Scientist: The target is a DUF4406 domain-containing protein: MKSVFLAGSRKFFDDIEKSVLVLKNNNINVATAGKWDNTQEDSLESEKSALLRAFKEIDRSDIVYIYAVEGHIGKTVAMEIAYAYARKKELIALHEIEDFSAQALISKVIDISELVEYCK

The starting nanobody, numbered sequentially along its chain, is: QVQLVESGGGLVQAGGSLRLSCAASGRLSDVYATGWFRQAPGKEREFVAVVYSSSGITDYAHSVKGRFTISRDNAKNTVYLQMNSLKPEDTAVYYCAVRVVTDSDSSITYWGQGTQVTVSS

A model of the two together, with the target as the first chain:
Amino acid sequence: MKSVFLAGSRKFFDDIEKSVLVLKNNNINVATAGKWDNTQEDSLESEKSALLRAFKEIDRSDIVYIYAVEGHIGKTVAMEIAYAYARKKELIALHEIEDFSAQALISKVIDISELVEYCK
Amino acid sequence: QVQLVESGGGLVQAGGSLRLSCAASGRLSDVYATGWFRQAPGKEREFVAVVYSSSGITDYAHSVKGRFTISRDNAKNTVYLQMNSLKPEDTAVYYCAVRVVTDSDSSITYWGQGTQVTVSS
Repeated sequence: MKSVFLAGSRKFFDDIEKSVLVLKNNNINVATAGKWDNTQEDSLESEKSALLRAFKEIDRSDIVYIYAVEGHIGKTVAMEIAYAYARKKELIALHEIEDFSAQALISKVIDISELVEYCK
Repeated sequence: QVQLVESGGGLVQAGGSLRLSCAASGRLSDVYATGWFRQAPGKEREFVAVVYSSSGITDYAHSVKGRFTISRDNAKNTVYLQMNSLKPEDTAVYYCAVRVVTDSDSSITYWGQGTQVTVSS
């Protein structure tokens, strides 16, 4: 059974949470960057901490799945893709990623239902 | 830029209720979460409740779950915090906050000025 870190822009938070439920309902271990519970002001330190938490969850996962609706990713997701690739994690995306450099690191483009089958 | 105005704070007896309002104005299109936080004297600011913009998914601090309800009125760009069964430990300045996603997938937080809630025994 493969585990998944589900990454994507905060623009897609709602769809990401729905996808987490789909994966969990199919007995797939899934992690995300987490919910808003940090009271600290926006700072370089808080951004660093968030990114390092994502890296830790990536290290614990078999697959990093990029929820790139219409290929959209932000710079933070691009950094997570690069980290995952360096850690030899399987990179799979919802849609072909618009940024050509990020897409070059993706091994498969499949939707959530296909991902469920892939993880079995 | 987003501006936030809280209202509805005040003095209330233990066991009572208050409804806080947070009216938002400015550039709201990239707001993805609106939340309530509070800070009691001598303590760090703490999370109370959040509602996410698209889904309406909500979440609460354990200390308020079952007593507080966050809701929104999209027509008025206003988020509410209904506070029931208030306790003296709920005494704090309550802050509304919004998070906005940037083009780089970072977040920016805008804070209101706060409204005082005092719960007497």

Colleague: All structures and outcomes here are computed predictions, untested by experiment.

Scientist: What happens to binding in the first trial, with the binder mutations Y52S/R99K?

Colleague: It likely goes up sharply, making this the running best. The starting design has no reliable placement on the target. Now Ser52 in CDR2 rests against target Phe13 and hydrogen-bonds to target Asp14, while Lys99 in CDR3 lies against target Trp36. Serine may fit where tyrosine is too bulky, but neither mutation can be credited separately.

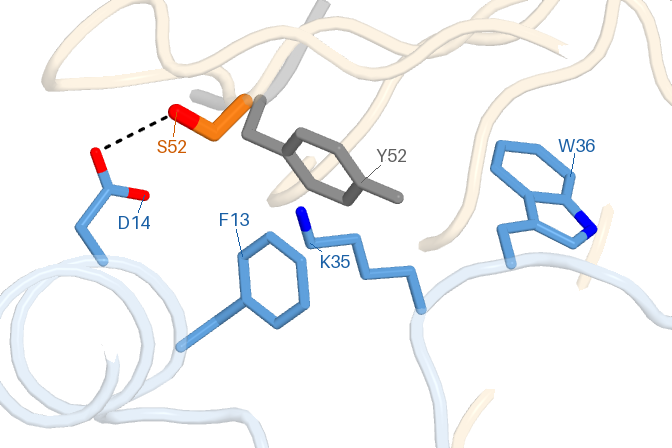
Y52S near target Phe13, Asp14, Lys35 and Trp36, with the old side chain gray, the new one orange and target residues blue. In every panel, a dashed line is a polar contact in that particular model; the discussion ignores those that don't recur across predictions.

Scientist: Does D105G make the association less stable?

Colleague: Yes, it is predicted to be far less stable, so Asp105 stays. This CDR3 aspartate hydrogen-bonds to the target's Ser9, His72 and Gly74 backbone, and forms a salt bridge with target Lys11. With glycine, no convincing complex forms, suggesting that the carboxylate anchors the loop.

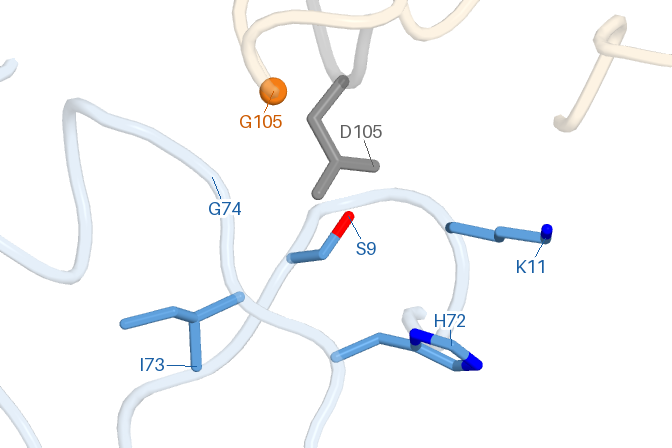
D105G beside target Ser9, Lys11, His72 and Gly74.

Scientist: In brief, what is the binding consequence of A33V?

Colleague: A predicted improvement, and it joins the running best. Ala33 in CDR1 touches only target Trp36, whereas valine also reaches target Phe13, probably filling more space beside the two rings. Nearby contacts shift, and the gain comes despite binder Asp105 losing its salt bridge.

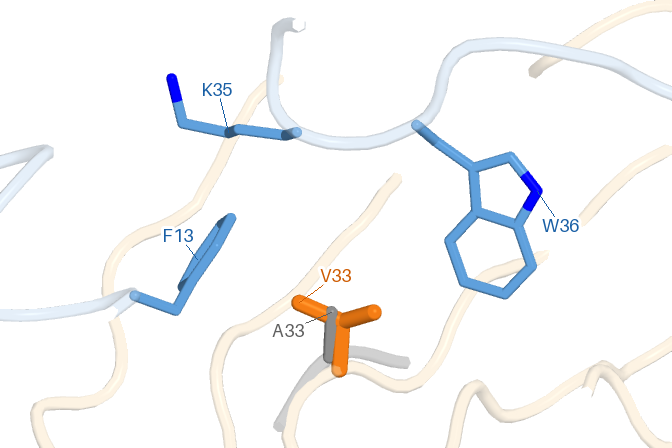
A33V with target Phe13, Lys35 and Trp36.

Scientist: What happens to binding with S55D?

Colleague: It likely stays put, and the running best is unchanged. Ser55 in CDR2 hydrogen-bonds to target Asp14 and Lys18. Aspartate keeps a backbone hydrogen bond to the former and makes a salt bridge with the latter, but brings negative charge close to target Asp14 and Asp15. Attraction and repulsion may cancel.

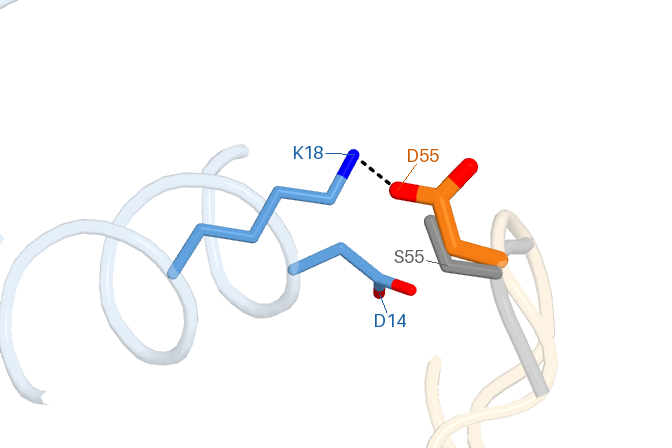
S55D next to target Asp14 and Lys18.

Scientist: Does S106N destabilize the association?

Colleague: Yes, the modelled association is less stable, so serine remains. Ser106 in CDR3 has no lasting target contact, and asparagine only grazes target Glu47 and Thr76. Binder Ser55 also loses its hydrogen bond to target Lys18, but the local contacts offer no clear explanation.

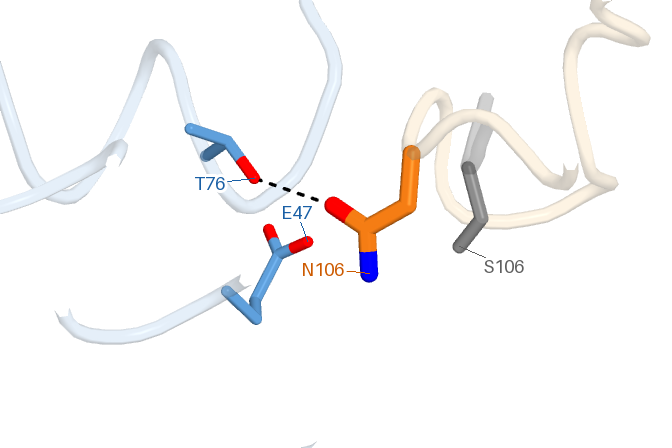
S106N near target Glu47 and Thr76.

Scientist: How would you sum up the effect of V101A?

Colleague: A predicted decline, so valine is kept. Both side chains at this CDR3 position sit against target Arg10 and Lys11, but alanine presumably covers less of their hydrocarbon stems. Hydrogen bonds also rearrange, with binder Ser52 letting go of target Asp14 and binder Ser104 engaging target Thr76.

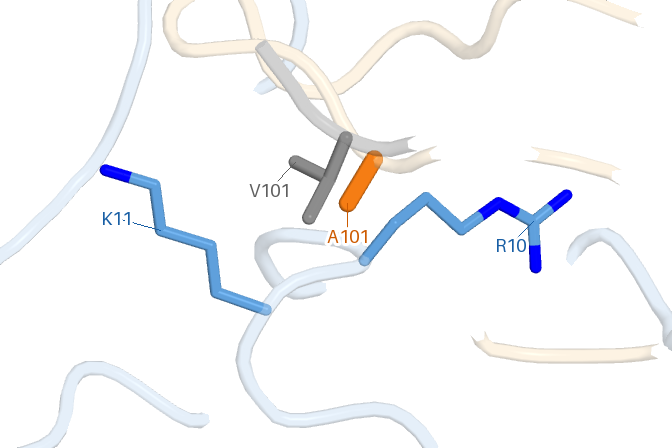
V101A against target Arg10 and Lys11.

Scientist: What does S52H do to binding?

Colleague: It likely goes down steeply, and Ser52 stays. Histidine still touches target Phe13 and reaches target Glu17, but gives up the hydrogen bond to target Asp14. Neighbouring binder residues Val50, Ser55 and Ile57 lose contacts too. Like the original tyrosine, histidine may be too large here.

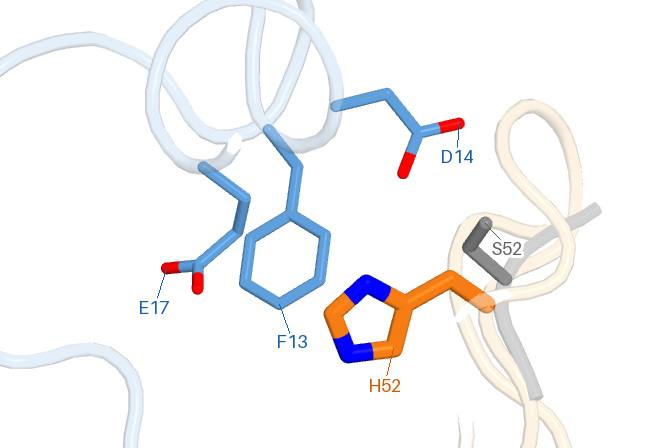
S52H among target Phe13, Asp14 and Glu17.

Scientist: Does S55D/S104E make the association less stable?

Colleague: No, it is predicted to become more stable, and both mutations enter the running best. Binder Asp55 again trades serine's side-chain hydrogen bonds for a salt bridge to target Lys18. Since that alone is neutral, S104E seems to matter, by itself or in combination. Yet neither serine nor glutamate at this CDR3 position holds a target contact, so the effect may be indirect. Elsewhere, binder Asp59 gains a salt bridge to target Lys35.

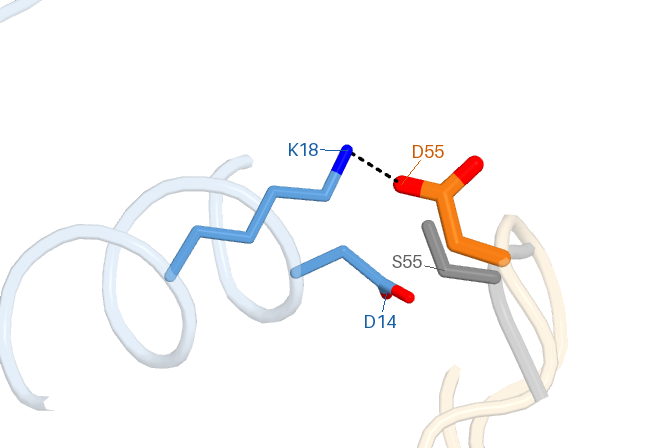
S55D, from the S55D/S104E pair, with target Asp14 and Lys18.

Scientist: What follows from T109Y?

Colleague: A large predicted decline, so threonine stays. Thr109 in CDR3 hydrogen-bonds to target Asp42 through both backbone and side chain. With tyrosine, the binder cannot be placed reliably. Its hydroxyl probably sits too far out to replace threonine's, and the ring may crowd the target loop.

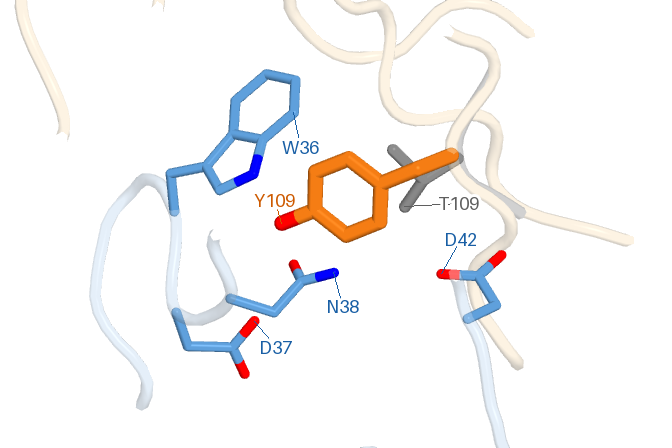
T109Y laid onto the earlier design's pose, near target Trp36, Asp37, Asn38 and Asp42.

Scientist: What happens to binding in the A97G variant?

Colleague: It likely drops a long way, and alanine is retained. Ala97, at the base of CDR3, presses against target Trp36, which glycine hardly reaches. Some contacts appear elsewhere, but binder Val33, Lys99 and Trp111 each lose one. Removing the methyl group may leave a gap and loosen the loop.

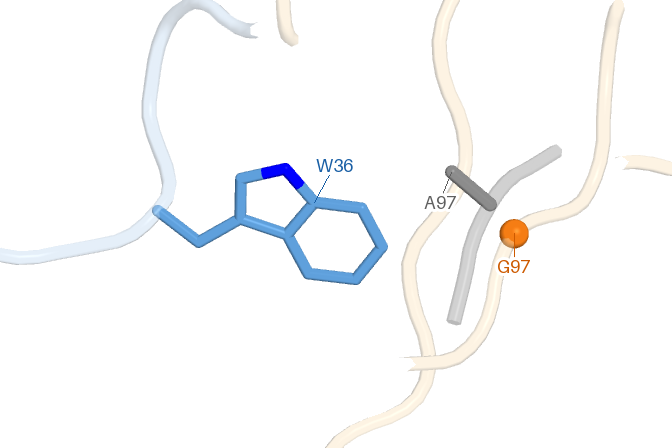
A97G beside target Trp36.

Scientist: Is the association less stable with T34I?

Colleague: Yes, far less in the prediction, so the mutation is dropped. Thr34 in CDR1 only brushes target Trp36, yet isoleucine leaves no dependable binding arrangement. That faint contact doesn't explain the loss, though threonine might support the nanobody's own local structure.

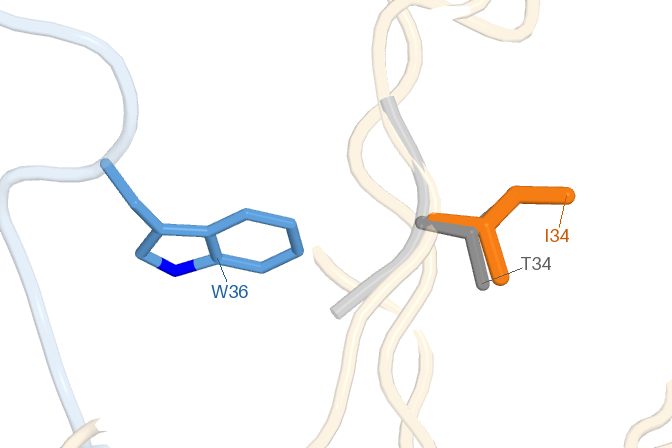
T34I laid onto the earlier design's pose, with target Trp36.

Scientist: Briefly, what is the consequence of S54R?

Colleague: An improvement in predicted binding, and it is carried forward. Ser54 in CDR2 touches target Asp14. Arginine keeps that contact and adds a salt bridge to target Asp15, which is no longer close to binder Asp55. The better charge match appears to outweigh arginine's proximity to target Lys18.

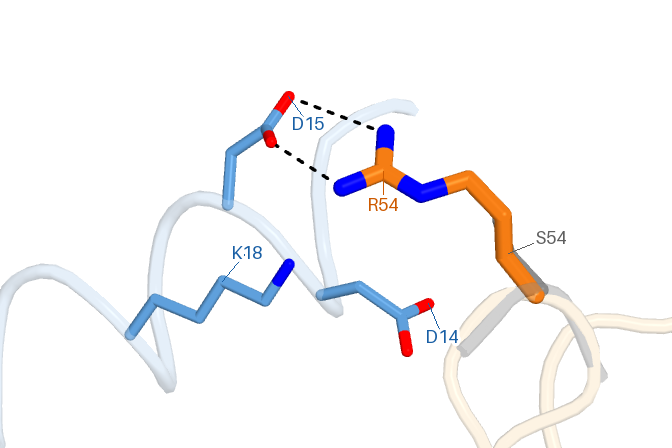
S54R near target Asp14, Asp15 and Lys18.

Scientist: What happens to binding with A97M/D105Q?

Colleague: It likely falls sharply, and neither mutation is kept. Binder Ala97 meets target Trp36 and binder Asp105 hydrogen-bonds to target Ser9 and His72, but the variant has no trustworthy docked position. Methionine may be too large, and glutamine is longer than aspartate and uncharged. Either or both could be responsible.

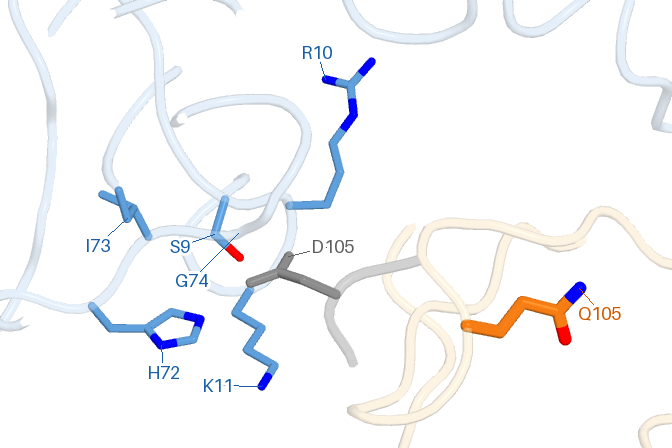
D105Q laid onto the earlier design's pose, near target Ser9, Lys11, His72 and Gly74.

Scientist: Does Y32R/D103E weaken the association?

Colleague: Yes, it is expected to be much weaker, so the running best stands. Tyr32 in CDR1 lies against target Arg10 and Phe13, and Asp103 in CDR3 makes a backbone hydrogen bond to target Lys11. The new arginine merely skims target Arg10 and Lys11, perhaps repelled by them, while glutamate scarcely meets target Lys11 and His72. The two effects can't be separated.

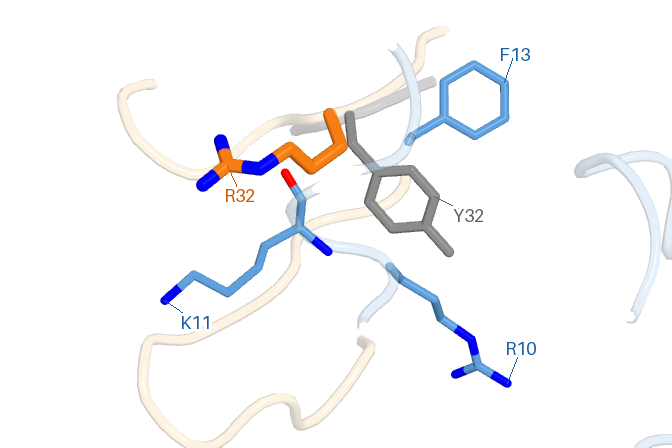
Y32R with target Arg10, Lys11 and Phe13.

Scientist: How would you sum up D59G?

Colleague: A large decline in predicted binding, so aspartate stays. Asp59 in CDR2 rests against target Lys35 and forms a salt bridge with it, while glycine makes no persistent contact. The salt bridge from binder Lys99 to target Asp37 also disappears, suggesting that the aspartate helps align the binder along this target loop.

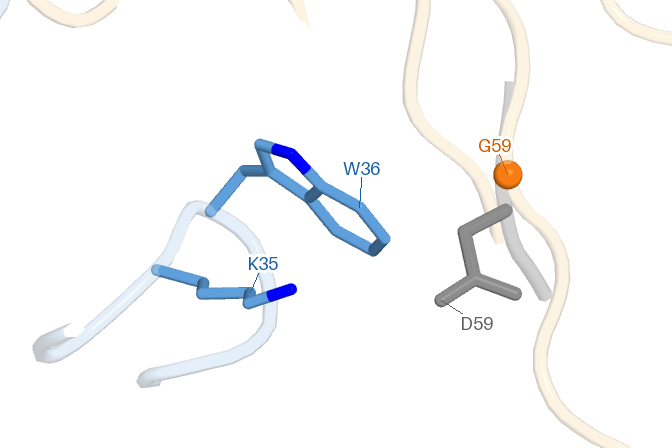
D59G beside target Lys35 and Trp36.

Scientist: Which design comes out best overall?

Colleague: The one carrying A33V/Y52S/S54R/S55D/R99K/S104E, which has a confidently modelled interface and is predicted to bind far better than the start. Its sequence is: QVQLVESGGGLVQAGGSLRLSCAASGRLSDVYVTGWFRQAPGKEREFVAVVSSRDGITDYAHSVKGRFTISRDNAKNTVYLQMNSLKPEDTAVYYCAVKVVTDEDSSITYWGQGTQVTVSS

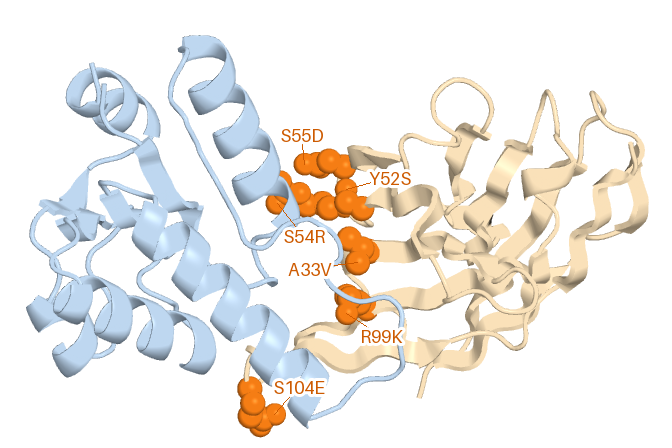
The final complex, with the target pale blue, the binder pale orange and side chains that differ from the start as orange spheres.

Scientist: So what does this target want from a binder?

Colleague: The predictions favor close packing around target Phe13 and Trp36, supplied by binder Tyr32, Val33, Val50, Ala97, Lys99 and framework Phe37, with binder Val101 covering target Arg10 and Lys11. Facing the target helix, they favor a small hydrogen-bonding serine at binder position 52 and an arginine at 54 to meet target Asp15. Binder Asp55 and Glu104 are supported only as a pair.

They also favor three polar anchors: binder Asp59 for target Lys35, binder Asp105 for target Ser9 and His72, and binder Thr109 for target Asp42. On the binder, they argue against rings at 52 or 109, glycine at 59, 97 or 105, and a smaller side chain at 101. Even binder Thr34 and Ser106, with little or no target contact, fare better than the replacements tried.